# Fitting a minibinder to a DUF4156 domain-containing protein

This site poses a mixed chemical problem: a greasy helix to cover, a strand edge with backbone groups to pair, and loops where charged and nonpolar side chains mingle. It belongs to a DUF4156 domain-containing protein from Vibrio penaeicida.

Target sequence: MFVNKCKLLIGEQMKTKLALIVCGIISGCATQYKPQNLSESSPTLRIVGGDVYGTSHSYKVLLEPCVSKDVAELGSVGGALISKTEDFSKLEENSQMIIKVIKSVNYTREVRYTTSYIQFKPELGKNYQIKGRNLIDLSTELPPSDFLNLPINFCEKGWPQL

Starting binder, 85 residues: MKPFEFDVDGDTLYVPLEDAGEYAEKVVNFLEDNGYPEIEIRVQKDGKYAFIHFVDKDGNEYDLTLEAIKEDDEDYVLIYLEKLN

Predicted structure:
């Protein structure tokens, strides 16, 4: 399994070069998120698709924020090419979680990708929902009290080089 | 002044096709070190250009442009940074 680098079959000239670079920028090579020590009290995350045709969201958890670029796939929803309208995962509790949110919008002549980061700490017994970048605690219908939108330059010393 | 191999004053980075994957992570690191609050990437479907718009912490606006070019039957990606304001 090629989890460290994206593979692209080169069948077309110019589109495949830019698609390769964009694939690396957007998705990277991700493993599946696998929380440990799960129980019925483990926090959960429901991922809900948007209502807008041509828009999709992908969610990746940073495994070692600012130490490595390694990510794990939480889930994805939406878009005309993706028919999944919701996704679900259990989470590890009591660990600060930073999630890379990738939004894709399909236009006639271009595709627009937006990347951003959110942060919160999942708590035992809590059930969460995310739509776009909007994360709520389902018991209160409000964001967790420690929820943050992070700027993309949140690593003060930058990311380590490969 | 650049945090990584980019020159704001108009120099460009040539990336051969076989190296494009290796540079993808370098471009992501550059964008994440210099962008705020988020990055928008616009990829033209004709495969000629991709534009990455960002604003640094001082409020300067930039487009990082990726341009696909062919030279002597070799495929390259040209990467250059433009200040917009």
């Amino acid at each position: 399994m090629f989890v460290n680098k994206c593979k692209l079959l080169i069948g077309e000239q110019m589109k495949t070069k830019l698609a390769l670079i964009v694939c690396g920028i957007i998705s990277g090579c991700a493993t599946q998120y696998k929380p440990q020590n799960l129980s019925e009290s483990s926090p959960t995350l429901r991922i809900v698709g948007g209502d807008v045709y041509g828009t999709s969201h992908s969610y990746k958890v940073l495994l070692e924020p600012c130490v490595s670029k390694d990510v794990a796939e939480l889930g994805s929803v939406g878009g005309a090419l993706i028919s999944k309208t919701e996704d679900f995962s259990k989470l590890e509790e009591n660990s600060q979680m930073i999630i890379k949110v990738i939004k894709s919008v399909n236009y006639t002549r271009e595709v627009r990708y937006t990347t951003s980061y959110i942060q919160f700490k999942p708590e035992l017994g809590k059930n969460y929902q995310i739509k776009g970048r909007n994360l709520i605690d389902l018991s209160t219908e409000l964001p967790p009290s420690d929820f943050l939108n992070l700027p993309i330059n949140f690593c003060e010393k930058g990311w380590p080089q490969l | 002044m650049k945090p990584f191999e980019f020159d704001v004053d108009g120099d460009t980075l040539y990336v051969p096709l076989e190296d494009a994957g290796e540079y993808a992570e370098k471009v992501v690191n550059f964008l994440e070190d210099n962008g705020y609050p988020e990055i928008e990437i616009r990829v033209q479907k004709d495969g000629k250009y991709a534009f990455i718009h960002f604003v640094d912490k001082d409020g300067n606006e930039y487009d990082l442009t990726l341009e696909a070019i062919k030279e002597d039957d070799e495929d390259y990606v040209l990467i250059y940074l433009e200040k917009l304001n």

All structures and binding outcomes here are computed, and none is measured in an experiment.

Initially, the binder's first helix lies against target K17, I21 and I25, while its second strand pairs with target V111, Y113 and T115. Each variant is made from the reference, meaning the best design so far.

## 1. V43K

V43K is likely to benefit binding relative to the starting design. In the second strand, valine touches target V22 and Y113. Lysine keeps V22 and the backbone hydrogen bond to target V111, but trades Y113 for A19. Its longer hydrocarbon stem may reach the target helix better. This variant becomes the reference.

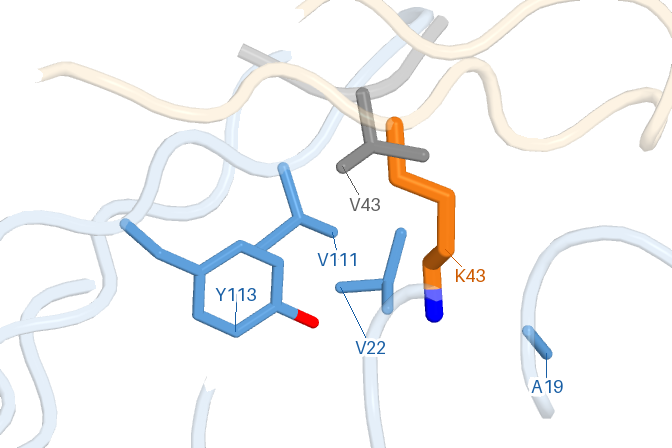
V43K, with the old side chain gray, the new one orange, and target A19, V22, V111 and Y113 blue. Throughout, dashed lines are the polar contacts of just the one model drawn; the description keeps to bonds found in a majority of the models.

## 2. E32Q

With E32Q introduced, predicted affinity falls sharply. This first-helix glutamate forms a salt bridge with target K69 and a hydrogen bond to Y117, whereas glutamine only grazes the nearby loops. The side chains are similar in size, so the lost charge probably matters. E32 stays.

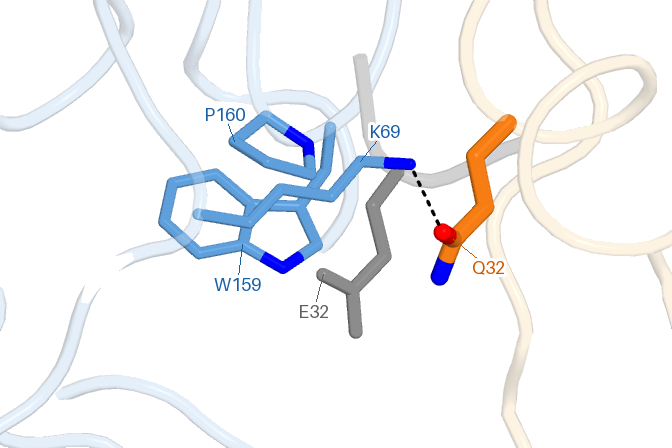
E32Q near target K69, W159 and P160, with the old binder laid onto the new pose.

## 3. I41M

Put simply, I41M is predicted to make the binder stick far less tightly. Isoleucine projects from the second strand against target V22, I25, I26 and Y113. The methionine variant cannot be placed reliably, so a need for isoleucine's branched shape is only an inference. I41 stays.

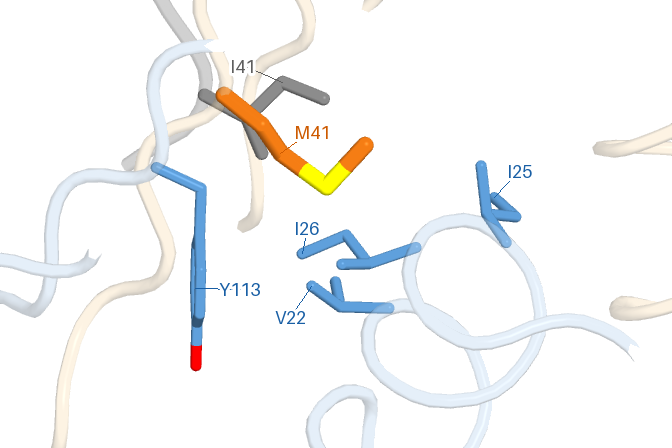
I41M with target V22, I25, I26 and Y113.

## 4. D33E and R42M

Built from the reference, the D33E and R42M variant is predicted to be much the weaker binder. In the reference, helical D33 pairs with target K69, and strand residue R42 rests against target E110 and R112. No dependable arrangement emerges for the variant, and neither substitution can be blamed alone. Both are dropped.

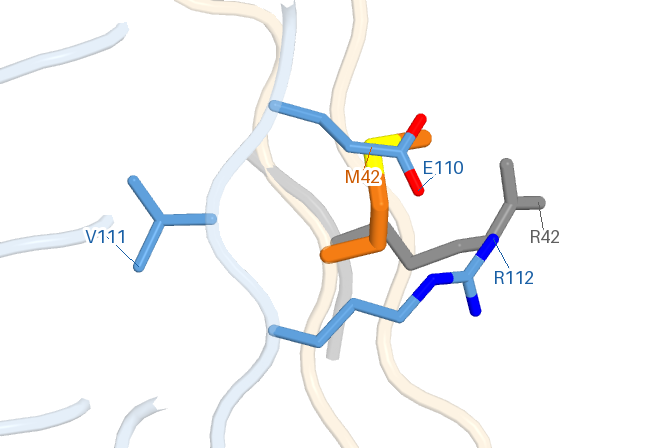
R42M with target E110, V111 and R112.

## 5. L17E

Variant L17E behaves as a compromised binder in the prediction. This first-helix leucine touches target K17 and I21. Glutamate keeps only K17, forming no salt bridge, and the binder shifts. Losing nonpolar contact with I21 may contribute. L17 stays.

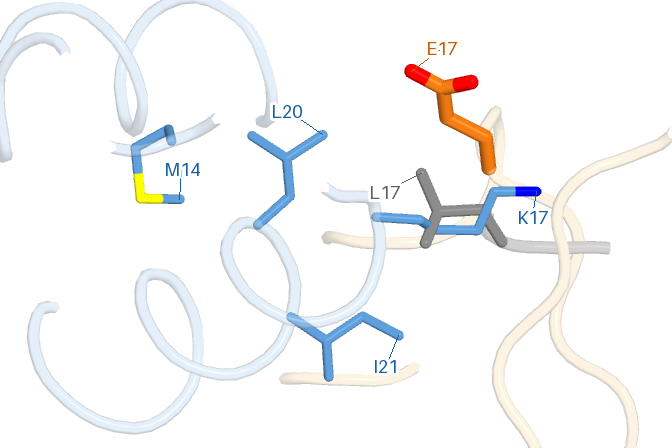
L17E with target M14, K17, L20 and I21.

## 6. E38F

E38F is likely to be beneficial for binding relative to the reference. In the loop before the second strand, glutamate has no lasting target contact. With phenylalanine, the binder repositions and gains a backbone hydrogen bond to target T115. That bond does not involve the ring, which may help by favoring the new placement. E38F is carried forward.

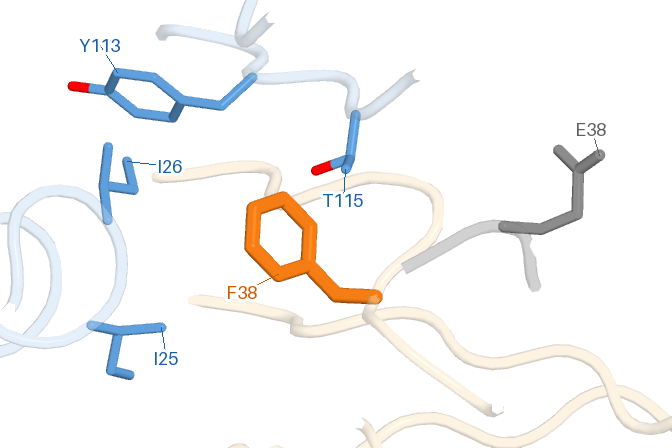
E38F near target I25, I26, Y113 and T115, with the old binder laid onto the new pose.

## 7. V28A

With V28A introduced, computed affinity drops steeply. Both residues touch target I25 from the first helix, so the contacts alone do not explain the loss. Alanine plausibly buries less nonpolar surface. V28 stays.

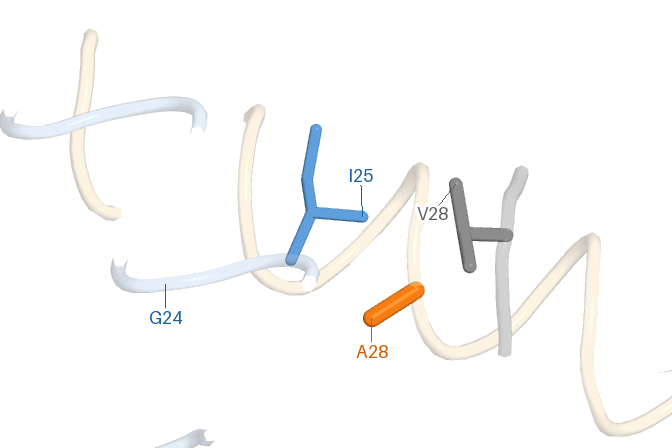
V28A with target G24 and I25.

## 8. Y36F and K57S

Together, Y36F and K57S are expected to make the binder stick more tightly. Both sit in loops. Removing the tyrosine hydroxyl costs hydrogen bonds to target E156 and the W159 backbone, but the ring keeps its packing and adds target N153 and P160. Serine hydrogen-bonds to target E156, which lysine merely rests against. Either change could supply the gain, and both enter the reference.

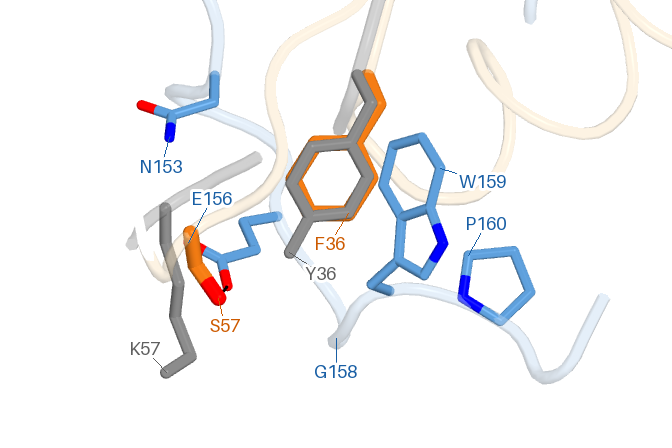
Y36F and K57S with target N153, E156, G158, W159 and P160.

## 9. E32L

The E32L variant is predicted to bind far more weakly than the reference. In the current arrangement, E32 touches target S68 and forms a salt bridge with K100. Leucine instead meets target W159 and L162 as the binder moves. As with glutamine, removing the charge appears costly, even with new nonpolar contacts. E32 stays.

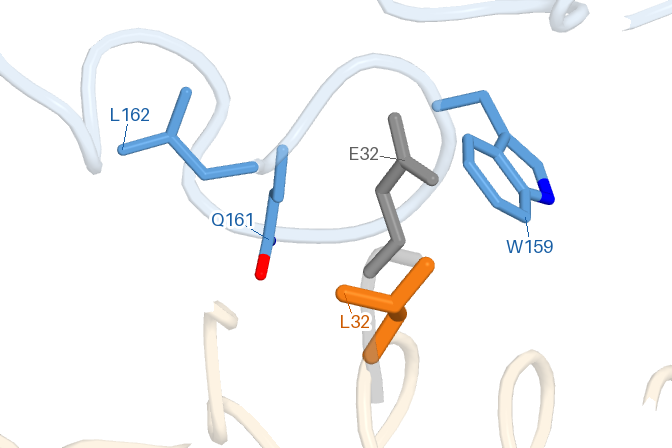
E32L near target W159, Q161 and L162, with the old binder laid onto the new pose.

## 10. L17E and F38I

The variant with L17E and F38I is modelled as a severely compromised binder. Binder position 17 still touches target K17. The reference's F38 now nestles among target I25, I26, I102 and Y113, whereas isoleucine only brushes I152. Losing that packing probably hurts, but L17E is unfavorable alone in an earlier reference and may share the blame. Neither is kept.

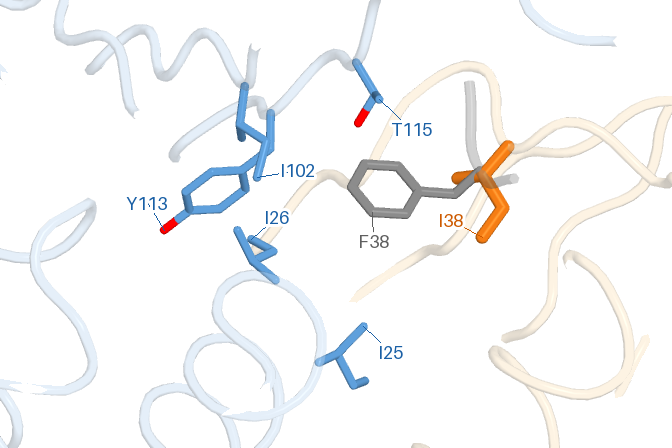
F38I with target I25, I26, I102, Y113 and T115.

## 11. F54L

F54L is likely to be highly detrimental to binding. From the third strand, phenylalanine reaches target W159, while leucine finds no stable partner. Binder L31 also loses W159, suggesting that the ring supports a larger cluster around this tryptophan. F54 stays.

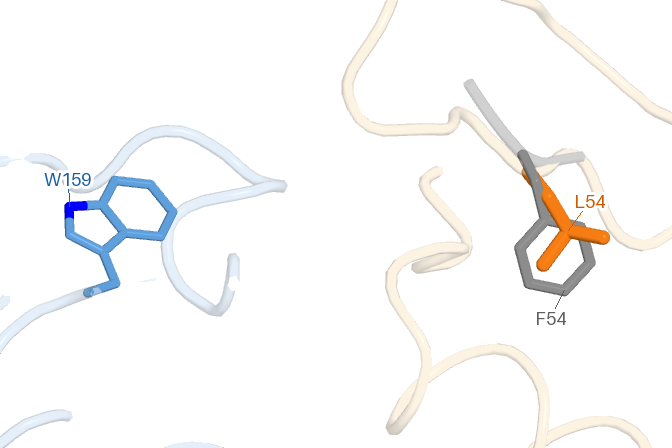
F54L with target W159.

## 12. K43D

With K43D introduced, predicted affinity plunges. Lysine here lies against target A19, V22 and V111 and hydrogen-bonds to Y113. Aspartate retains only the V22 contact and the backbone bond to V111, and the binder shifts. A short, charged side chain seems poorly suited to this largely nonpolar patch. K43 stays.

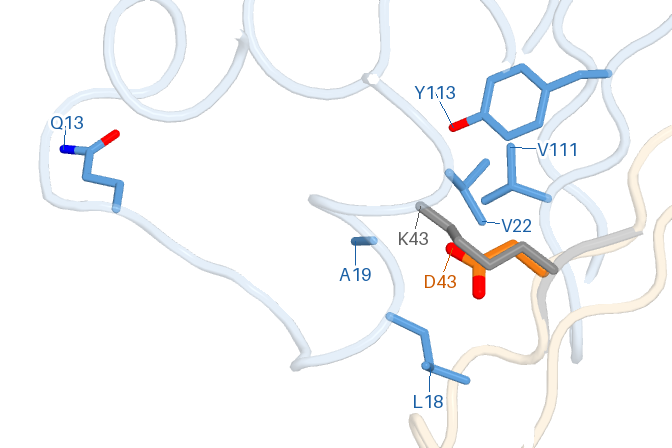
K43D with target Q13, L18, A19, V22, V111 and Y113.

## 13. K43L

Put simply, K43L is predicted to leave the binder sticking about as before. Leucine touches target L18, A19, V22 and Y113 and preserves the backbone bond to V111. Alongside the valine and aspartate results, this suggests that hydrocarbon reach matters more than positive charge. The reference keeps K43.

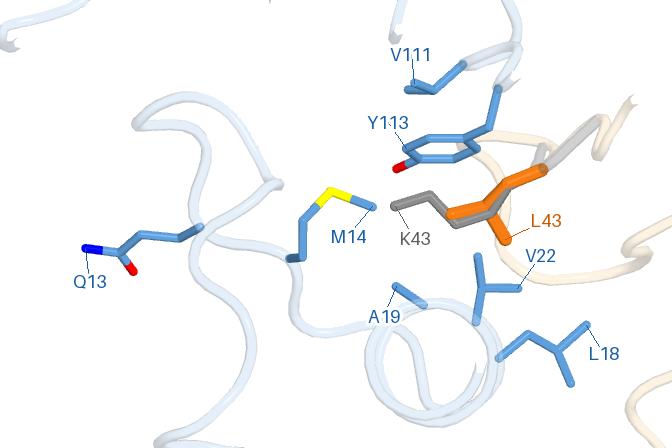
K43L with target Q13, M14, L18, A19, V22, V111 and Y113.

## 14. K45R

Built from the reference, K45R is computed to be much the weaker binder. In this loop, arginine preserves lysine's hydrogen bonds to target N106, Y107 and R109, and exchanges packing on T108 for a bond to its backbone. These local contacts do not explain the loss, although binder F30, N34 and F38 lose packing elsewhere. K45 stays.

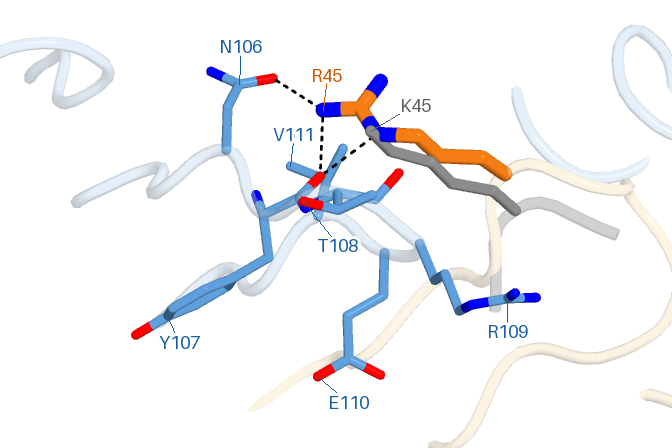
K45R with target N106, Y107, T108, R109, E110 and V111.

## 15. R42M and D75P

The variant carrying R42M and D75P behaves as a much poorer binder in the prediction. Methionine keeps arginine's contacts with target E110 and R112. In the fifth strand, proline removes the salt bridge to target K17 and, lacking a backbone NH, may distort the sheet. The binder shifts. D75P is a plausible cause, but its effect is not isolated. Both substitutions are dropped.

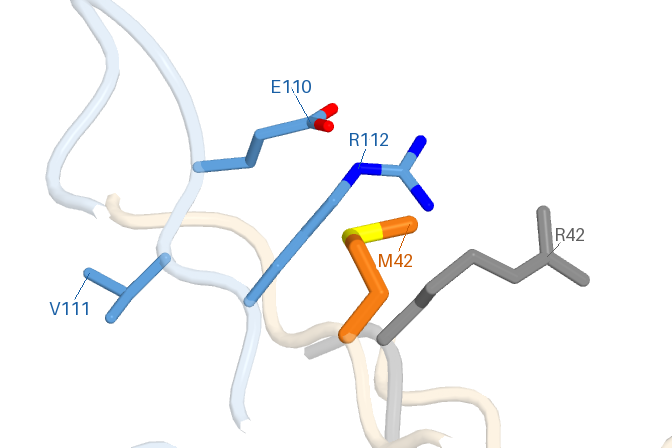
R42M with target E110, V111 and R112.

## 16. D33E and F38E

D33E with F38E is likely to harm binding greatly. D33 hydrogen-bonds to target S68 and, through its backbone, K157, while the longer glutamate only skims G158 and W159. Glutamate at binder position 38 gives up the ring's nonpolar packing and scarcely reaches target T115. The binder moves, and either loss could be responsible. Neither substitution is kept.

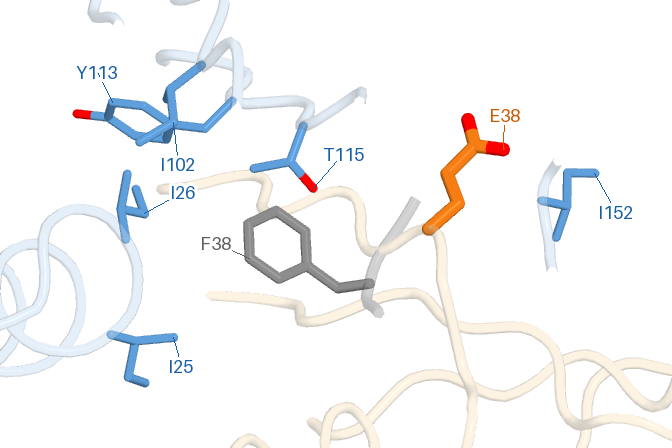
F38E with target I25, I26, I102, Y113, T115 and I152.

## 17. F38L

With F38L introduced, predicted affinity falls a long way. Leucine keeps the backbone hydrogen bond to target T115 but loses packing against I25, I26, I102 and Y113. This single substitution suggests that the backbone bond is insufficient and that the pocket needs the ring's size and shape. F38 stays.

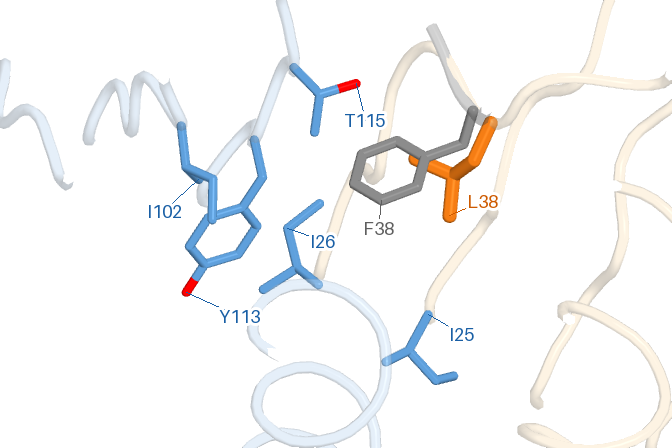
F38L with target I25, I26, I102, Y113 and T115.

## What this target wants from a binder

The best design is variant 8, carrying Y36F, E38F, V43K and K57S. It is predicted to bind far better than the starting design, with a confidently modelled interface.

Final sequence: MKPFEFDVDGDTLYVPLEDAGEYAEKVVNFLEDNGFPFIEIRKQKDGKYAFIHFVDSDGNEYDLTLEAIKEDDEDYVLIYLEKLN

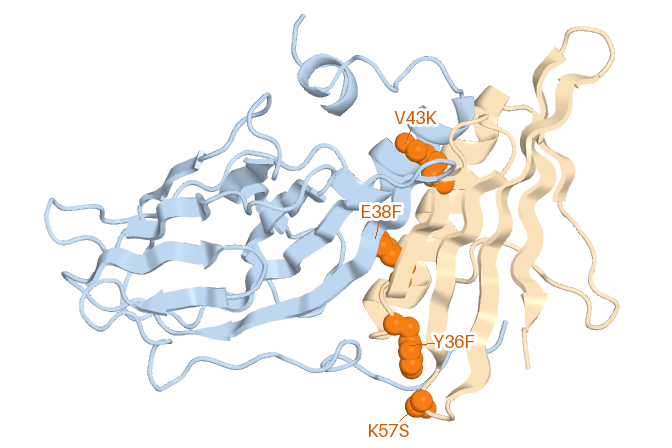
The final complex, with the target pale blue, the binder pale orange, and side chains that differ from the start as orange spheres.

The predictions favor backbone pairing from binder positions 39, 41, 43 and 45 to target T115, Y113, V111 and R109, reinforced by well-fitted nonpolar side chains. On the binder, that means phenylalanine at 38, isoleucine at 41, and the reach of lysine or leucine at 43, with L17 and V28 against the target helix. Around target W159 and its loop, they favor binder F54 and the jointly introduced F36 and S57. Among polar positions, they favor glutamate at 32, near a target lysine, and lysine at 45.

They argue against neutralizing binder position 32, shrinking 28, 38 or 54, or placing an acid at 17 or 43. D33E, R42M and D75P appear only in unfavorable pairs, so their individual costs remain uncertain. Even conservative substitutions such as I41M and K45R are predicted to weaken binding greatly, so shape deserves as much attention here as chemical class.